Scientist: What surface does the binder cover on this TetR-like C-terminal domain-containing protein from Streptomyces?

Colleague: A stretch of helices and their connecting loops. The structures and binding outcomes we discuss are all computed predictions, not measurements.

Scientist: Here is the target: MGAVALEGFAELTASLRAAVQEGAAGREAMAALARAYTDFAAGNPALYDAMFSLDNGLPFADEATPAPLREAFQSLLDPLADHTRPDEPGLFVETFWAALHGLVTLTRAGRLPTDRVPDRLTLLVNRFVPR

And the starting nanobody: QVQLQESGGGLVQPGGSLRLSCSASGSSIEGYSLGWYRQALGKQRELVANIGPGGRTYYIDSVKGRFTISRDNAKNMVYLQMNSLKPEDTAVYFCNAYLYIFQASPHPSDYWGQGTQVTVSS

A model of the two together, with the target as the first chain:
């Protein structure tokens, strides 16, 4: 189970990096990341659940964040880091990720209608867009 | 566990300089996001500067160009060089070490020092 979760973060990383065109920044990059994230979750429901299961069996030997998880965070941070002012980039990105996860989780639980996903992503991006 | 201790605070005249140091012990700071925060009397603690594990720096607008954050992972040290100090920089300065949420482990991910006073007054 741990190995499956780590593969999930690696696949997420690849999807996020592929979605952001070289030179894209700010709103454009954020919108691309949000869409790629939600598409990944929708296309890989069992894998997504394994990635975020509290009992996913990930080893915490040496007390280090697993590399695939670290790379997934970096794939969100790299295109956004210079465009988060006045916010600190790491905190900005982890908050953005938490928001995406919440939308995905509630949608998959049947708590949010799927036909409104584009509207919710537009709203989210508009609230996170650097001023 | 990471334990942080600040030093280098003091009284300085406007326009002066101070260098704050933060010594970490218990574990390496490598991999941590490291920050300096300040709290003026009667105000909430605010971020001043941050340096990520890869060396990316961040400064709030009021200190940009005057303050420089740096890290020395080999010595387990974080520094804040403060130049062109103003009375509004008067505060207790705190060192912080933080791991972002998706880097979490079963161990604590947020560590603070005790603070060092910086007073800018004539």

Numbering is sequential along each chain, with no antibody scheme. What about mutating the binder's arginine 56 to serine and tyrosine 58 to serine, both in CDR2?

Colleague: Neither has known contacts, since the starting design has no reliable pose. Computed binding goes down. The variant is just as hard to place, so contacts offer no explanation.

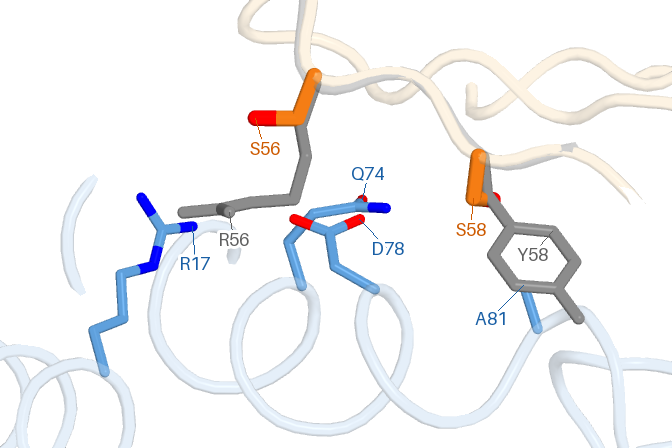
Arginine 56 to serine and tyrosine 58 to serine near target Gln74, Asp78 and Ala81, with old side chains gray, new ones orange and target residues blue. The close-ups each come from a single predicted structure, whose polar contacts are dashed; only those that persist from model to model count as bonds in the text.

Scientist: And glycine 54 to aspartate, in the same loop?

Colleague: Gly54 has no established partner either. This design is expected to be a weaker binder. Its position remains uncertain, leaving the cause open and the starting design as the incumbent, our best so far.

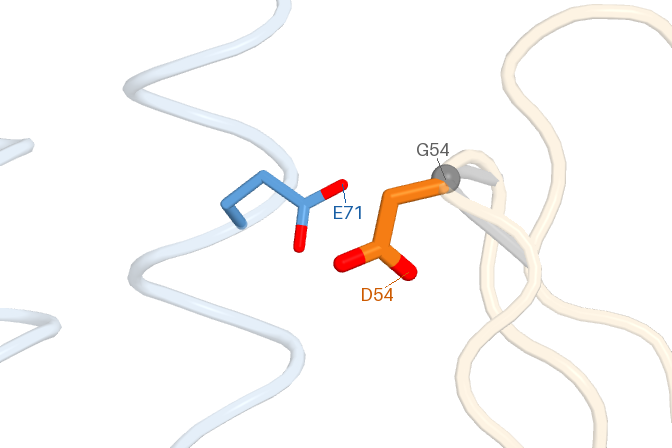
Glycine 54 to aspartate, with target Glu71.

Scientist: What does serine 105 to glycine do in CDR3?

Colleague: Ser105 likewise has no contacts we can trust. The mutation is predicted to be advantageous, and this design becomes the incumbent. A pose now emerges, with Gly105 grazing target Phe60. So light a touch explains little, but glycine may let the loop bend into a better fit.

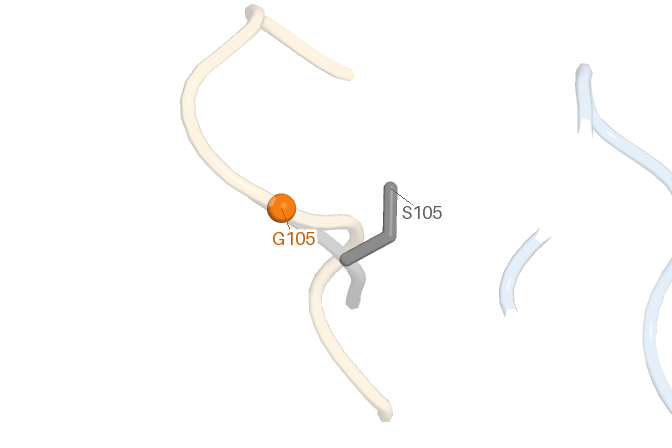
Serine 105 to glycine, with no target residue close enough to draw.

Scientist: How about glutamine 103 to glycine?

Colleague: Gln103 only brushes target Phe60. Computed binding falls, and the pose becomes uncertain. That faint contact hardly accounts for it; perhaps another glycine leaves this version of the loop too loose.

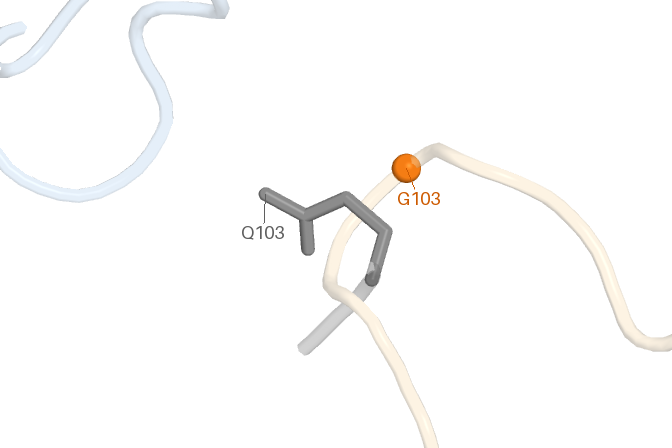
Glutamine 103 to glycine, with no target residue close enough to draw.

Scientist: And next door, alanine 104 to proline?

Colleague: Ala104 also sits at the edge of target Phe60. Proline is predicted to be damaging, with no dependable pose. It restricts the backbone and removes an amide hydrogen, which may not suit this turn.

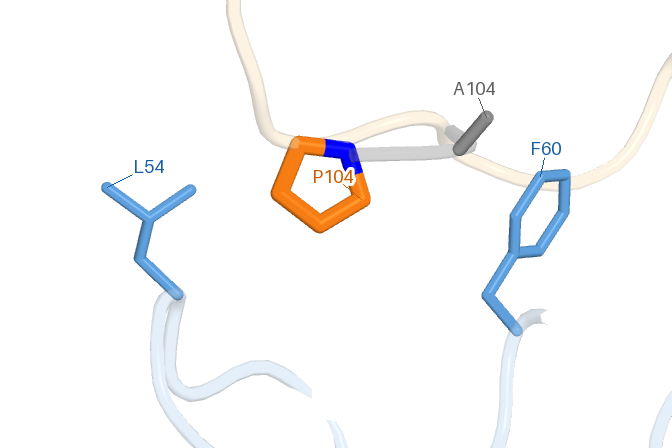
Alanine 104 to proline, with target Leu54 and Phe60.

Scientist: What happens with phenylalanine 102 to histidine?

Colleague: Phe102, in CDR3, packs against target Leu69 and Trp97. We expect a weaker binder, and it cannot be placed with confidence. Histidine keeps a ring but probably brings too much polarity into these greasy surroundings.

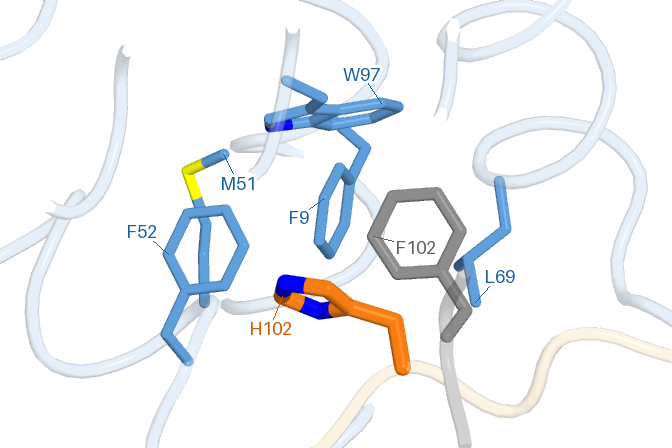
Phenylalanine 102 to histidine, with target Phe9, Phe52, Leu69 and Trp97.

Scientist: Back in CDR2, tyrosine 58 to aspartate?

Colleague: Tyr58 lies along a target loop, against Arg85, Asp87, Glu88 and Pro89, and hydrogen-bonds to the backbone of Pro86. Computed binding drops sharply, and no clear pose survives. Aspartate likely fails to cover the loop, while placing negative charge near the target's Asp87 and Glu88.

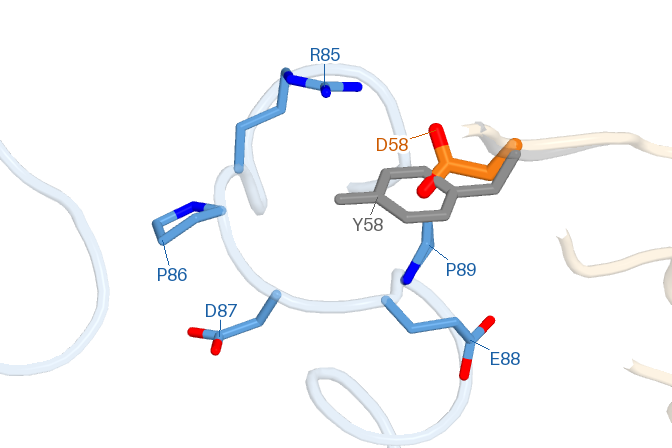
Tyrosine 58 to aspartate, with the target loop from Arg85 to Pro89.

Scientist: Take serine 28 to arginine, arginine 56 to histidine, tyrosine 58 to arginine and tyrosine 100 to serine together.

Colleague: Ser28, in CDR1, has no steady partner. Arg56 forms salt bridges with target Asp78 and Asp82 and rests on Ala81, while Tyr58 covers the loop just described. Tyr100, in CDR3, packs on target Phe73, Gly90 and Glu94 and hydrogen-bonds to Glu88. The combination is predicted to be severely damaging, leaving no trustworthy pose. Giving up both tyrosines and the salt bridges could explain that, though no single mutation can be blamed.

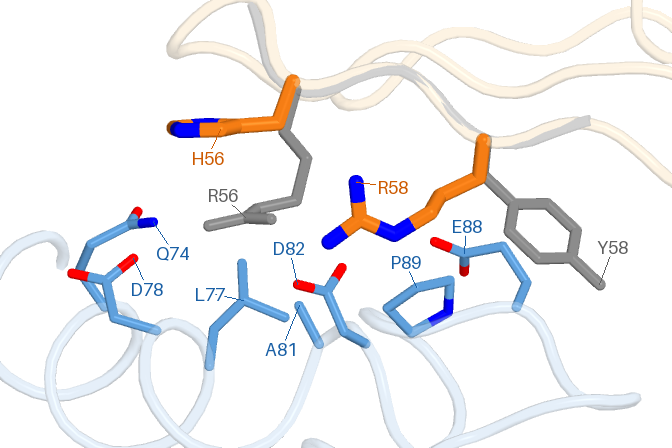
Tyrosine 58 to arginine and arginine 56 to histidine, with target Asp78, Ala81, Asp82, Glu88 and Pro89.

Scientist: What about tyrosine 58 to phenylalanine with isoleucine 101 to alanine?

Colleague: Tyr58 has its loop contacts and hydrogen bond. Ile101, in CDR3, leans on target Glu94 and hydrogen-bonds to it through its own backbone. Computed binding goes up greatly, making this the incumbent. Phe58 loses its hydrogen bond but packs along the whole target stretch from Arg85 to Pro89. Ala101 keeps the backbone bond without the packing, and the binder's Tyr100 now reaches target Leu91. The hydroxyl at 58 and the bulk at 101 seem dispensable, but we cannot divide the credit.

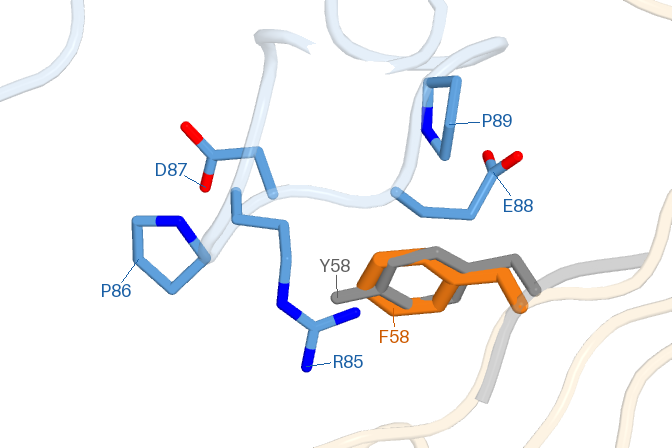
Tyrosine 58 to phenylalanine, with the target loop from Arg85 to Pro89.

Scientist: And tyrosine 100 to asparagine?

Colleague: Tyr100 now nestles among target Phe73, Glu88, Gly90, Leu91 and Glu94, still hydrogen-bonding to Glu88. This design is expected to be a much weaker binder, and its placement becomes unreliable. Asparagine can hydrogen-bond too, but presumably lacks the reach and broad face to fill this space.

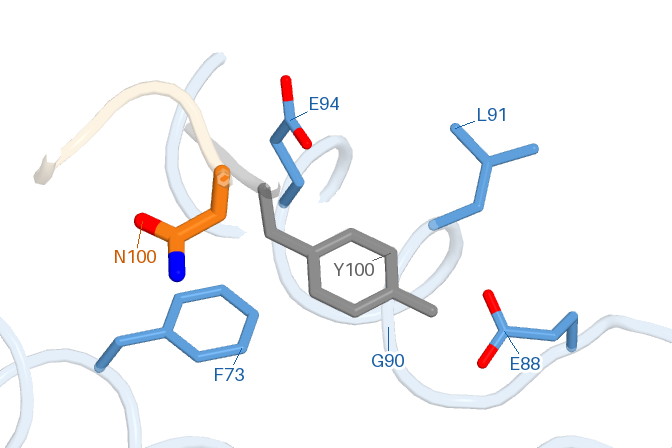
Tyrosine 100 to asparagine, with target Phe73, Glu88, Gly90, Leu91 and Glu94.

Scientist: How do tyrosine 98 to lysine and proline 106 to arginine fare in CDR3?

Colleague: Tyr98 packs against target Glu94 and hydrogen-bonds to it, and Pro106 rests on target Phe60. Computed binding goes far down. Lys98 merely grazes target Glu88, while Arg106 still packs on Phe60. The binder's Phe58 loses target Glu88, although Ala101 gains target Leu69 and Gln103 gains Phe60. Losing the hold on Glu94 or proline's stiffness may be responsible. Positive charge alone apparently isn't enough on this acidic surface.

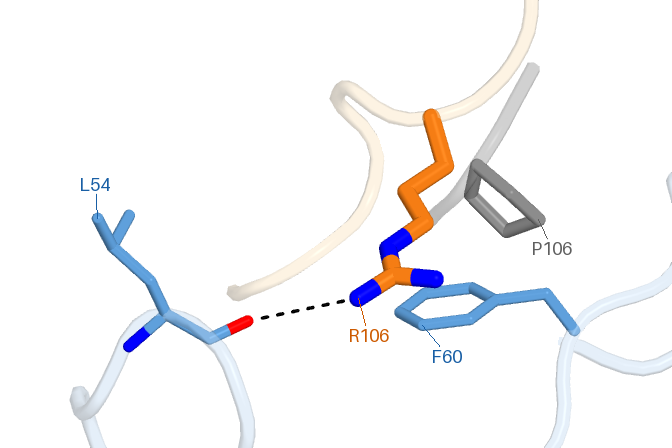
Proline 106 to arginine, with target Leu54 and Phe60.

Scientist: Consider arginine 56 to phenylalanine, tyrosine 100 to serine, phenylalanine 102 to tyrosine and glycine 105 to lysine.

Colleague: In the incumbent, Arg56 touches target Ala81 and pairs with Asp82, and Tyr100 fills its niche. Phe102 packs on target Phe9, Phe52 and Trp97, while Gly105 skims Phe60. The set is predicted to be highly damaging, with no settled pose. Shrinking Tyr100 is a plausible cause, given the asparagine result, but the other mutations may contribute.

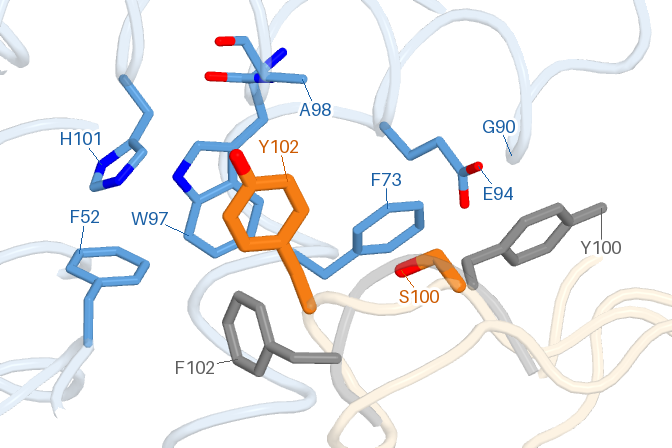
Phenylalanine 102 to tyrosine and tyrosine 100 to serine, with target Phe52, Phe73, Glu94 and Trp97.

Scientist: What of serine 28 to threonine, glycine 54 to aspartate, phenylalanine 102 to leucine and glutamine 103 to glycine?

Colleague: Ser28 and Gly54 have no steady partners, and Phe102 sits against those target aromatics. Gln103 now packs on target Thr65 and makes a backbone hydrogen bond to it. This design is expected to be a stronger binder and becomes the incumbent. Leu102 packs on target Phe9, Ala72, Phe73, Leu76 and Trp97, with a backbone-to-backbone hydrogen bond to Leu69. Gly103 lightly touches the same pocket, Ala101 gains target Leu69, and Thr28 brushes target Glu63. Asp54 hydrogen-bonds to target Gln74 but sits near the like-charged Asp78, and Arg56 loses its bridge to target Asp82.

Leucine may fit the pocket better, though nothing isolates its effect. The mutations at 54 and 103 each lowered computed binding alone in earlier designs, so either context matters or the others outweigh them.

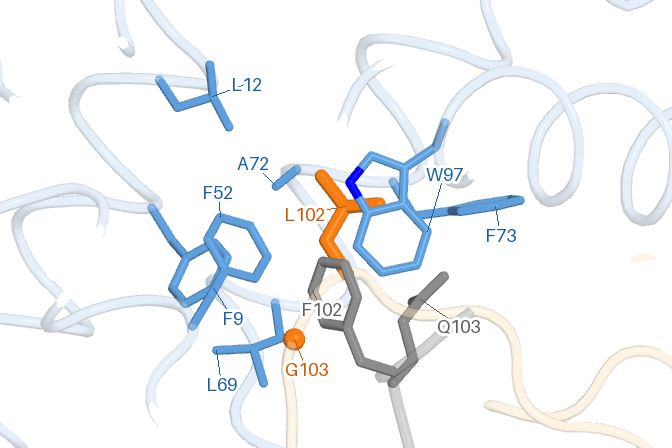
Phenylalanine 102 to leucine and glutamine 103 to glycine, with target Phe9, Phe52, Leu69, Ala72, Phe73 and Trp97.

Scientist: And phenylalanine 58 to methionine?

Colleague: Phe58 spans the target loop from Arg85 to Pro89. Computed binding declines. Met58 keeps target Arg85, Pro86 and Pro89 but loses Asp87 and Glu88, although the binder's Tyr100 picks up packing on Glu88. A flat ring probably covers this loop better than a flexible chain.

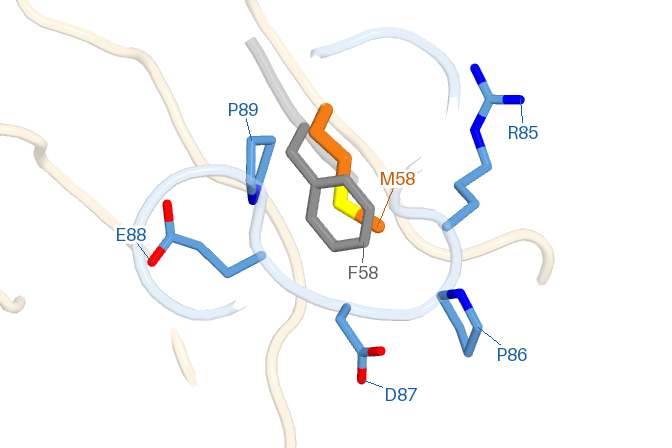
Phenylalanine 58 to methionine, with the target loop from Arg85 to Pro89.

Scientist: What about asparagine 50 to glycine, in CDR2?

Colleague: Asn50 rests against target Glu88. The mutation is predicted to be tolerated, with little change, so the incumbent stays. Gly50 has no steady contact, while the binder's Leu99 gains target Arg70. The asparagine's contact seems minor or easily offset.

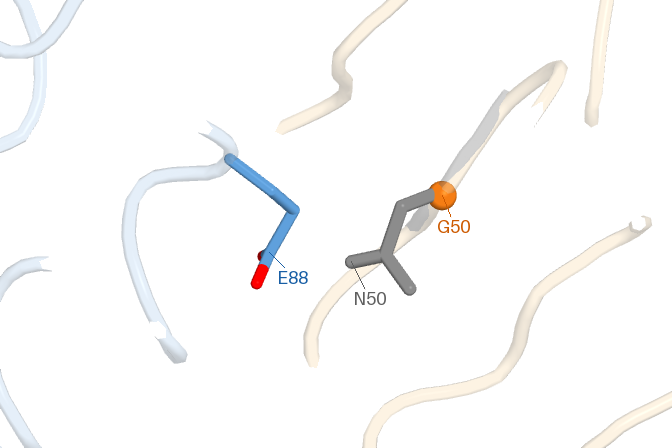
Asparagine 50 to glycine, with target Glu88.

Scientist: And tyrosine 32 to threonine, in CDR1?

Colleague: Tyr32 packs on target Asp62. A weaker binder is expected. Thr32 makes no lasting contact, probably because it is too short to reach.

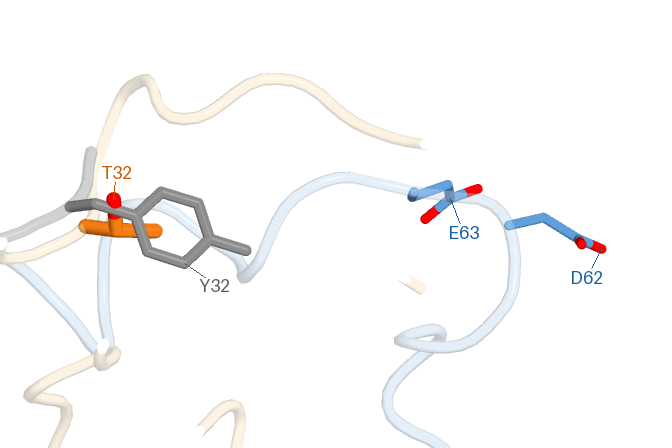
Tyrosine 32 to threonine, with target Asp62 and Glu63.

Scientist: Which design comes out best overall?

Colleague: The one carrying Thr28, Asp54, Phe58, Ala101, Leu102, Gly103 and Gly105. It has a confidently modelled interface and is expected to be a far stronger binder than the start.

Its sequence is: QVQLQESGGGLVQPGGSLRLSCSASGSTIEGYSLGWYRQALGKQRELVANIGPDGRTFYIDSVKGRFTISRDNAKNMVYLQMNSLKPEDTAVYFCNAYLYALGAGPHPSDYWGQGTQVTVSS

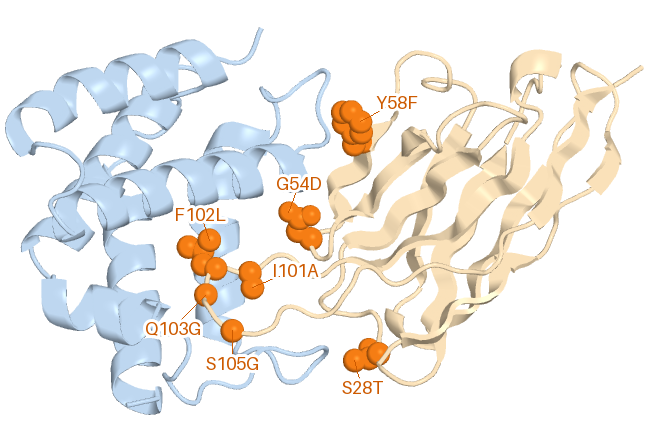
The final complex, with the target pale blue, the binder pale orange and side chains that differ from the start as orange spheres.

Scientist: So what does this target want from a binder?

Colleague: The predictions favor a nonpolar side chain at binder position 102, leucine in the best design, in the pocket lined by target Phe9, Phe73, Leu76 and Trp97. They favor tyrosine at 100, packing on target Phe73 and Leu91 and hydrogen-bonding to Glu88, and an aromatic ring at 58 across the target's Arg85 to Pro89 loop. Around these anchors, the binder's Tyr32 meets target Asp62, Tyr98 holds target Glu94 and Arg56 pairs with target Asp78, though the last two were only changed alongside other mutations.

Glycine at binder position 105 is favored, small residues at 101 and 103 work in combination, and 50 can do without a side chain. The predictions argue against shrinking 32 or 100, putting histidine at 102 or proline at 104, and trading the ring at 58 for a charged or flexible side chain.